# Fitting a helical minibinder to a cupin sheet

A lone tyrosine offers its hydroxyl from a largely hydrophobic sheet on our target, a Cupin 2 conserved barrel domain-containing protein from Hoyosella.

Here is the target: MKLVRAWQATVTAAVGVVLMPAIASATPSSGVQSELLGTIDVPVSLPSAPAGGTDVTFRRIEIAPGGYTGWHWHEGPVYALVAGGTLTRVLADCTEVVSPTGAVVEEVVGRSQRHNGVNQGDVPTVLFVAYLMPSGQPLSVDAEASDCT

And here is the starting minibinder, 72 residues long: QKYKFSEEELAKIESMSFDEILEAFEDAFKEGNKYPLPEKFLYLLIKNSEDEYEIKLLEAAMRKLREEREEQ

Structure prediction before any mutation:
Amino acid sequence: MKLVRAWQATVTAAVGVVLMPAIASATPSSGVQSELLGTIDVPVSLPSAPAGGTDVTFRRIEIAPGGYTGWHWHEGPVYALVAGGTLTRVLADCTEVVSPTGAVVEEVVGRSQRHNGVNQGDVPTVLFVAYLMPSGQPLSVDAEASDCT
Amino acid sequence: QKYKFSEEELAKIESMSFDEILEAFEDAFKEGNKYPLPEKFLYLLIKNSEDEYEIKLLEAAMRKLREEREEQ
């Protein structure tokens, strides 16, 4: 005795990477391109996370004129070498720190040290960045803007 | 195992312009981490750091970078 089932209505699931949880509380970025250059895992701890190792991650970041990173902070120290243009950082207390080509910028850990990287110039800002993060932590954490008026 | 910087390596970094370091770093990463260009960036960062733990981390990263190249 043969039973033949002829048809199954296929719900065509849209082939989709769901790219959309927009978090309304994060500040946007604009005109930023980045390129991961590499990551090195080292078995040395940061004082802020003494139980684990550290990832040292390198990125190239380019900020177009008038562009900005959005407000964010880091779970570990960050070093940026300004390779081109000028980087303006708006700090949590709304002061502005201007770093020209050739400067090494050191960013301090923690949410209270949130900042926004801005290109106020008319040429691209180019950065080489080293992130010293506790293993498994993100390179940056989005934050709300300070009220700078 | 402690990593030890030669006096010649440190002096060479001090003599390079930032433009020279940046171009070399960009080229090395595009071409797969050729000796010694990521090391020169790490030297620059170590020179600018005043934090003993961060210096140790940067030195450990440099040692691991050299080890990975030797395994090729």

Every structure and every change in binding you will meet is computed, and none has been checked by measurement.

That tyrosine is the target's Y79. Binder helices 2 and 3 cover the target's F58, L81 and F128, while helix 4 runs along its I40 to P47 stretch. Each design mutates the best binder so far, which we call the template.

## Beside the target's tyrosine

We begin with E54H, in helix 4, and predicted binding is stronger. The glutamate touches target P77 and L132 and hydrogen-bonds to Y79. Histidine does the same and also leans against Y79. A ring may suit this nonpolar setting better than a carboxylate, though the pose also moves. H54 enters the template.

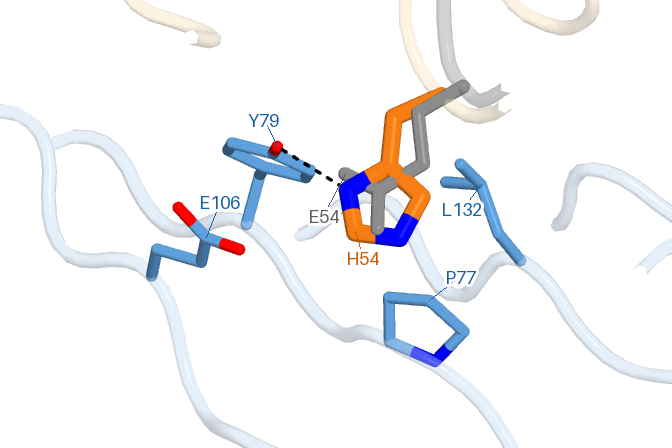
E54H beside target P77, Y79, E106 and L132, with the old side chain gray, the new one orange and the target's residues blue. Dashes in these pictures mark polar contacts in a single prediction; a bond that most other predictions lack is treated as absent in the text.

## Helices 1 and 2 and the sheet

I13Y, in helix 1, scores about level with the template. Isoleucine reaches target F128, whereas tyrosine finds no lasting partner. The binder resettles with its L22 on target A83 and its F25 on target L81, which may compensate. We keep I13.

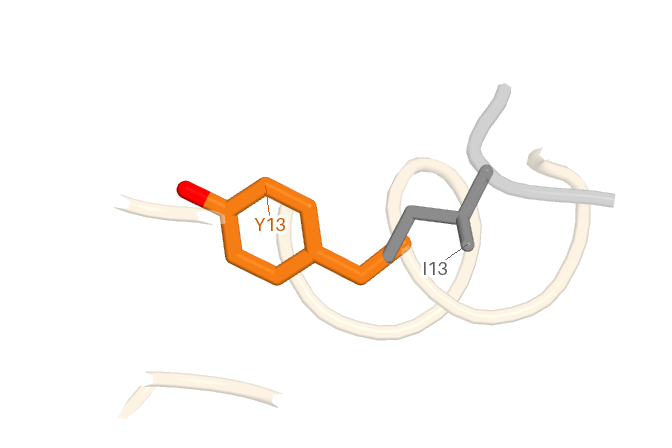
I13Y, with the old binder overlaid on the new pose and no target residue near enough to draw.

For E14K, the predicted effect is neutral. The glutamate only grazes target A83 and G84, and lysine makes no stable contact, so charge seems to matter little here. The template stands.

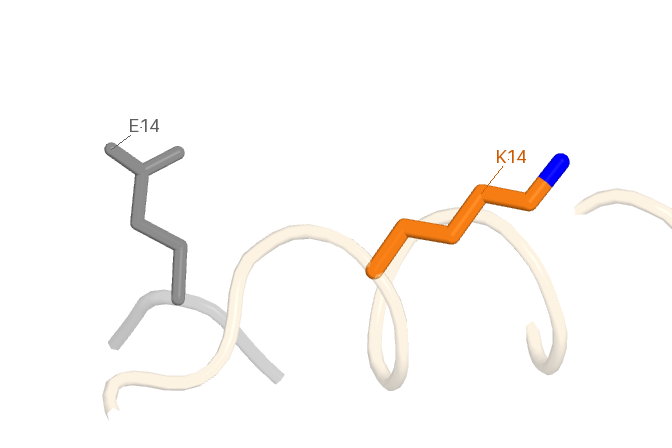
E14K, with the old binder overlaid on the new pose and no target residue in range.

L22M, in helix 2, leaves predicted binding about the same. In the template's pose, leucine has no regular partner, while methionine reaches target L37. That contact apparently adds little, and we leave the mutation behind.

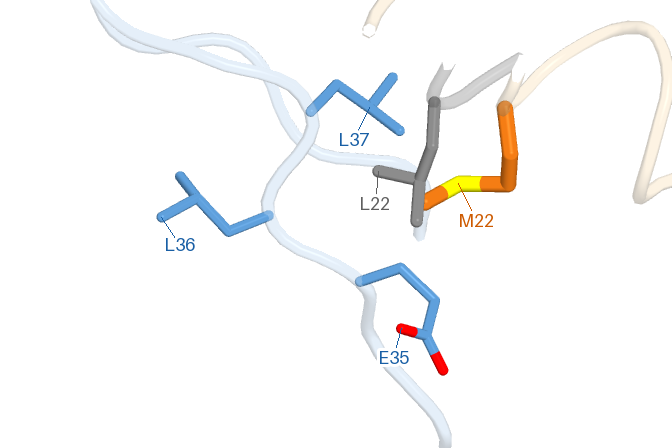
L22M near target E35, L36 and L37.

F29Y with P38M is computed to be favorable. In helix 2, phenylalanine merely brushes target T39; tyrosine lies against E35, L37, R60 and F128 and hydrogen-bonds to E35. In helix 3, methionine reaches target G38 and F58, where proline holds nothing. A polar tip and added hydrophobic cover could each help, but they arrive together, with a shift in pose. We carry both forward.

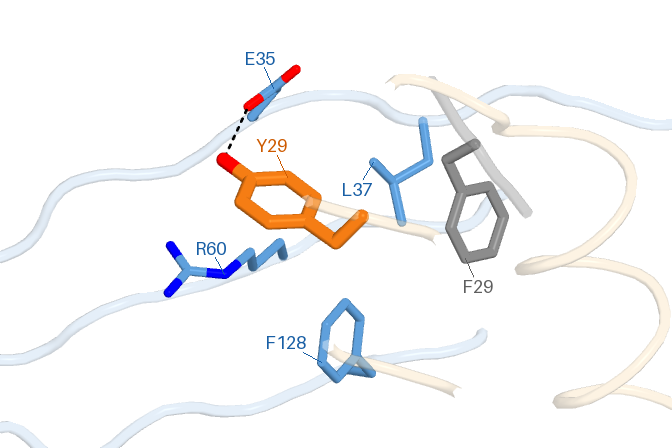
F29Y among target E35, L37, R60 and F128, with the old binder overlaid on the new pose.

## The flanking loop and the middle of the sheet

With L57I, in helix 4, the design is more likely to bind, by the model. Both isomers meet target V44, L46, T54 and L132, but isoleucine gives up V42. Binder Y53 also loses a hydrogen bond to the backbone of target S45, while binder L22 gains target T101. The contacts offer no clear explanation; perhaps the beta-branched shape fits better. I57 stays.

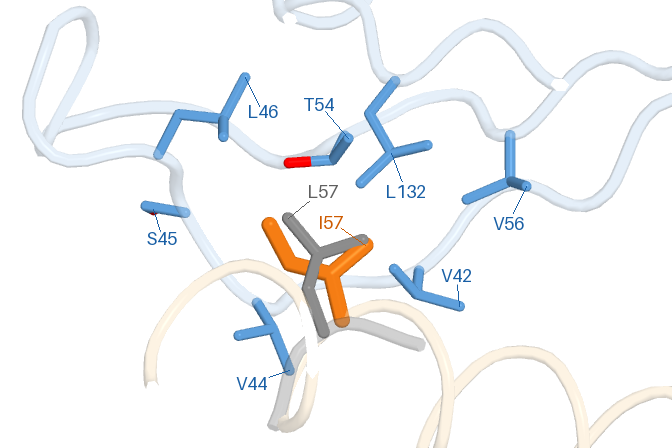
L57I amid target V42, V44, L46, T54 and L132.

F41L with L42F, in helix 3, scores below the template. F41 spans target F58, L81, F128, V129 and A130, and leucine retains only F58 and F128. Position 42 extends its reach from target F58 to I40 and V56. Those gains may not repay an underfilled center, and we take neither mutation.

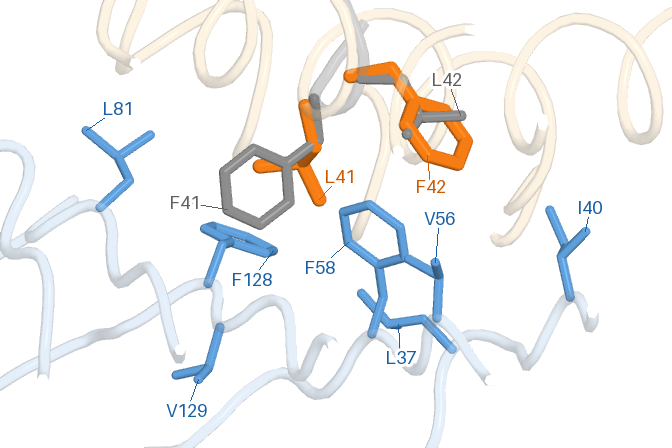
F41L and L42F against target I40, V56, F58, L81 and F128.

## Along helix 2

Y3V, L22A and I55K together have a positive predicted effect. Positions 3 and 55 stay clear of the target before and after. Alanine at 22 keeps target A83 and lets go of T101. A smaller side chain might seat the helix more comfortably, but we cannot assign the credit. All three join the template.

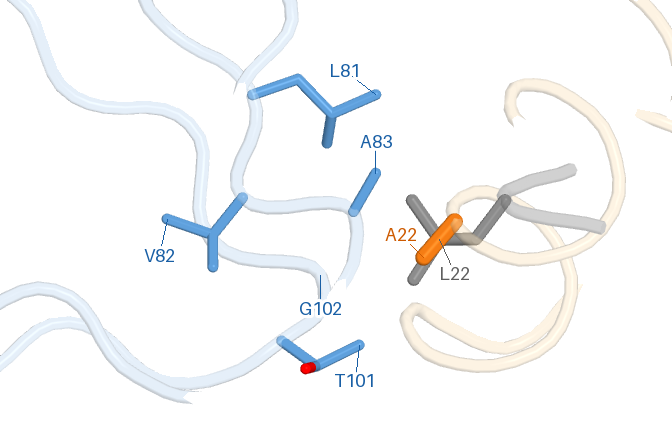
L22A facing target L81, A83, T101 and G102.

Combine Y29Q, L37F and L65F, and predicted binding is weaker. Glutamine loses all of the tyrosine's contacts, including the hydrogen bond to target E35. Binder position 37 keeps target F128 but loses the target's own L37, while position 65 still meets target I40. Losing the tyrosine is a plausible cause, though it is not isolated. The template is unchanged.

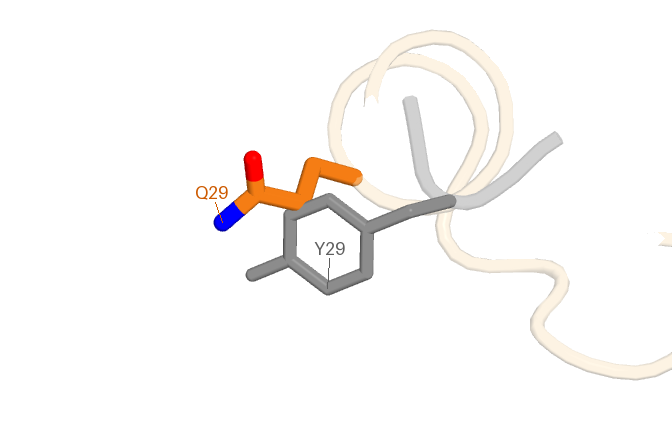
Y29Q, with the old binder overlaid on the new pose and no target residue close enough to show.

E26I with K56Q scores above the template. Position 26 trades a salt bridge with target R60 for nonpolar contact with A83 and F128. Position 56 only skims target V44 either way. This suggests that covering the hydrophobic patch is worth more than the ion pair, although Q56 may contribute. We adopt both.

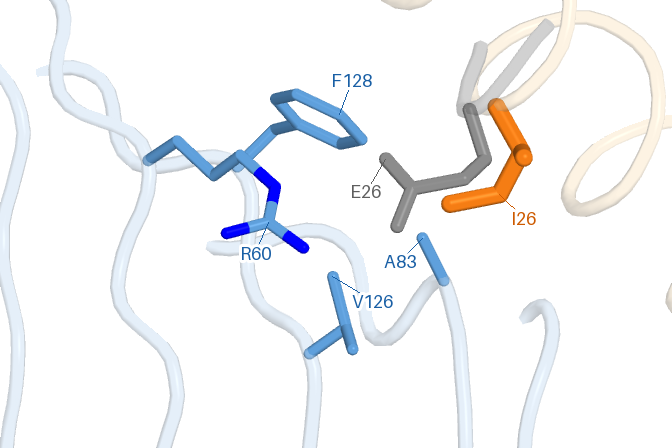
E26I beside target R60, A83, V126 and F128.

## From helix 3 into helix 4

F41Y is computed to be strongly unfavorable. Tyrosine keeps the phenylalanine's partners and adds hydrogen bonds to the target backbone at Y79, L81 and F128. However, binder I21 and L44 lose target L81, and L44 also loses V104. Burying a hydroxyl probably costs more in desolvation and crowding than those bonds return. F41 remains.

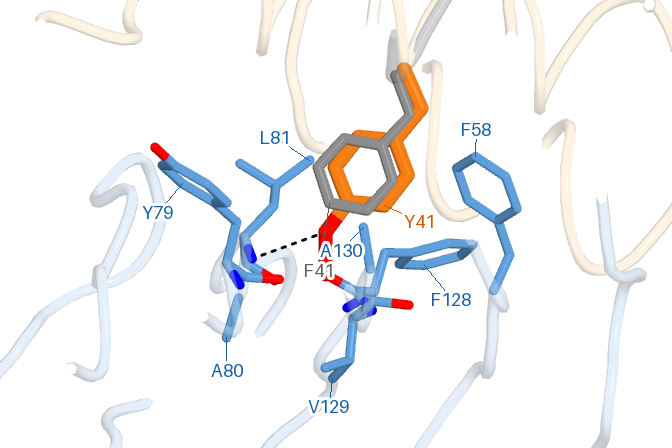
F41Y surrounded by target F58, Y79, L81, F128 and A130.

S49T with E59K makes the design far less likely to bind, by the model. In the binder's loop, threonine preserves serine's hydrogen bond to target Y79 and presses against that residue too. Position 59 engages nothing either way, and binder I21 slips off target L81. These small changes do not explain so large a drop. We discard both mutations.

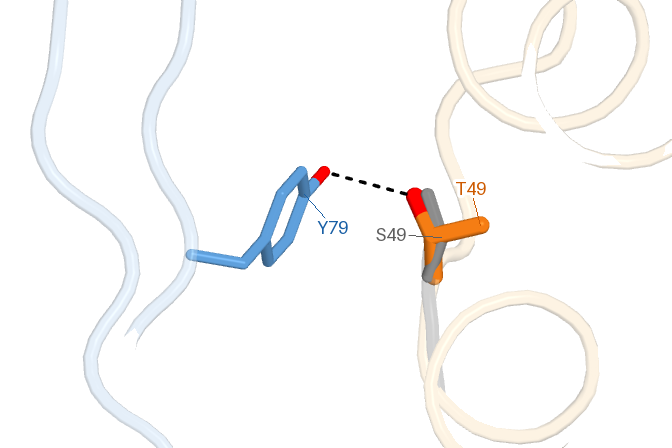
S49T next to target Y79.

I57L restores the original leucine, and predicted binding is much weaker. Leucine regains target V42 while keeping isoleucine's partners, but binder H54 no longer leans on target Y79, and binder L37 leaves target L37. Tested in both directions, this position seems to reward shape over reach. We retain I57.

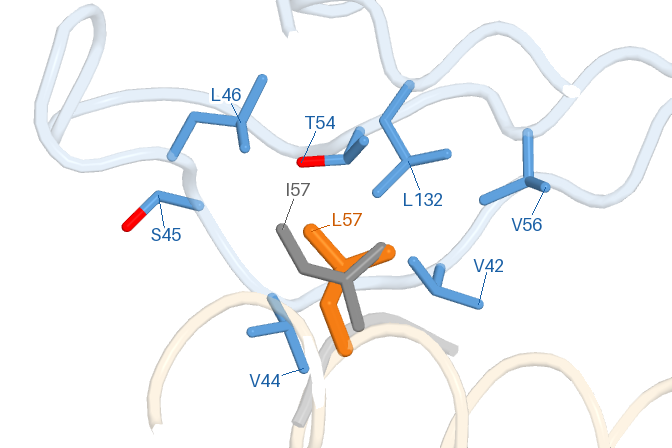
I57L amid target V42, V44, L46, T54 and L132.

## The rim and the seating of helix 2

Y53T with R66L, both in helix 4, has a large negative predicted effect. The tyrosine rests on target P47, a common pairing of rings, whereas threonine only brushes S45, L46 and P47. Position 66 stays off the target. Over in helix 2, binder F18 swaps target G102 for V104, and binder I21 and A22 lose target L81 and A83. The missing ring may matter, but R66L could too. Neither is kept.

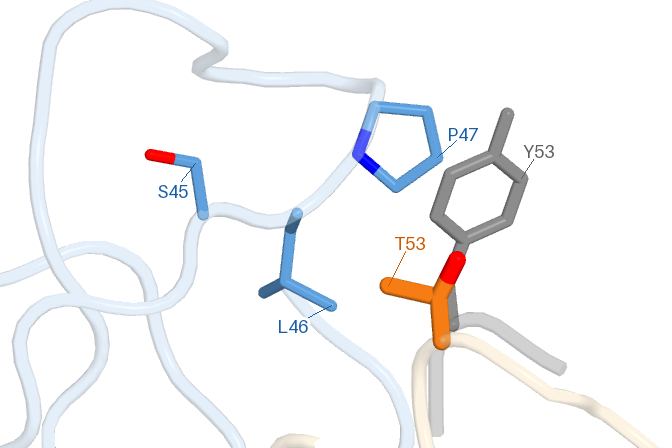
Y53T alongside target S45, L46 and P47.

A11K with Y35D scores far below the template. Neither position, in helices 1 and 3 respectively, holds the target before or after, so direct contacts cannot explain this. Helix 2 shows the same rearrangement as in the previous design, which could reflect a change within the binder's own fold. We set both aside.

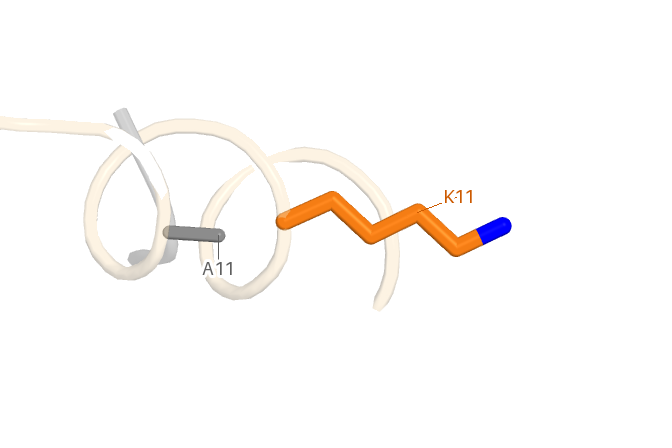
A11K, with the old binder overlaid on the new pose and no target residue within drawing distance.

F25T, E50T and L65V together are computed to be unfavorable. F25 bridges target L81 and F128, while threonine reaches only L81. Loop position 50 has no partner either way, and position 65 keeps target I40. Binder F18, I21 and A22 again lose target G102, L81 and A83, although binder Y29 gains a hydrogen bond to target R60. The template holds.

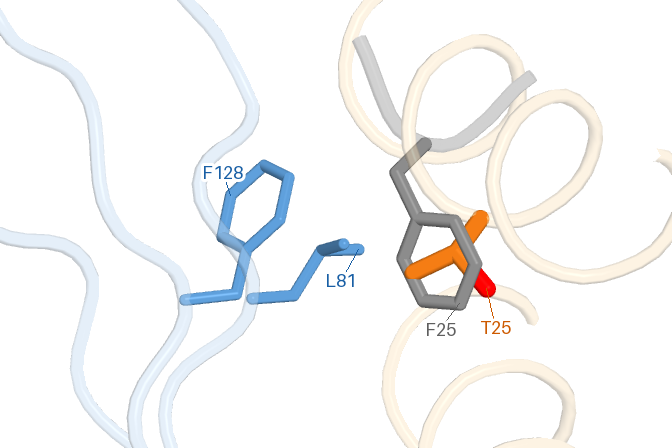
F25T, from the triple mutant, with target L81 and F128.

With just F25T and L65V, predicted binding is also weaker than the template's, so the loss does not require E50T. Position 25 again gives up target F128, the same helix 2 contacts fall away, and valine still touches target I40. The lost ring looks the likelier cause, but L65V is never tested alone. We keep neither.

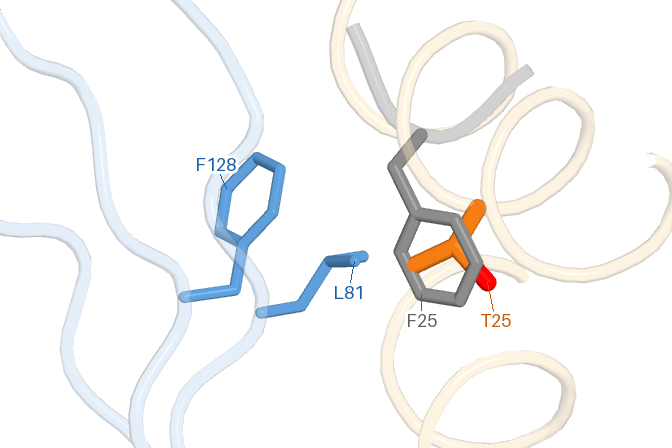
F25T, from the double mutant, with target L81 and F128.

## The whole interface

The best design is the template that emerges from E26I and K56Q. It also carries Y3V, L22A, F29Y, P38M, E54H, I55K and L57I. Its predicted binding is far stronger than the starting binder's, and its interface is modelled with confidence.

Here is its sequence: QKVKFSEEELAKIESMSFDEIAEAFIDAYKEGNKYPLMEKFLYLLIKNSEDEYHKQILEAAMRKLREEREEQ

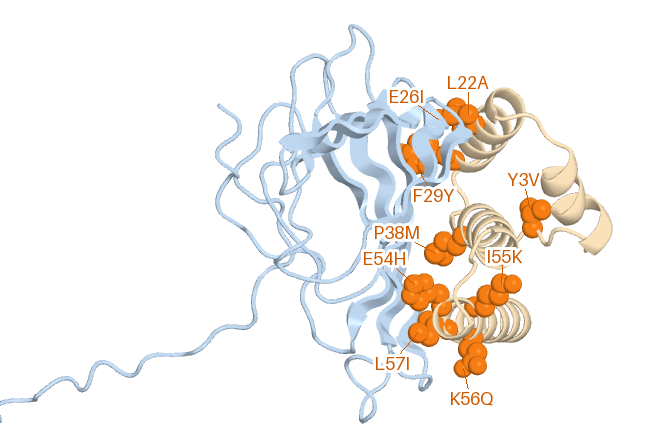
The final complex, with the target pale blue, the binder pale orange and side chains that differ from the start as orange spheres.

So what does this target want? At the center, the predictions favor phenylalanine at binder position 41, set among target F58, L81 and F128. Around it they favor nonpolar cover from binder F25, I26 and M38, with a small A22, though those preferences come from combined mutations. They favor rings with polar atoms where a side-chain partner waits: binder Y29 at target E35, and binder H54 at target Y79, which binder S49 also hydrogen-bonds. Against the target's loop, they favor the binder's beta-branched I57 and probably its aromatic Y53.

They argue against a buried hydroxyl at 41, leucine at 57 and, less certainly, shrinking the interface aromatics. Positions away from the target deserve care too, and an added contact or hydrogen bond does not by itself mean stronger predicted binding.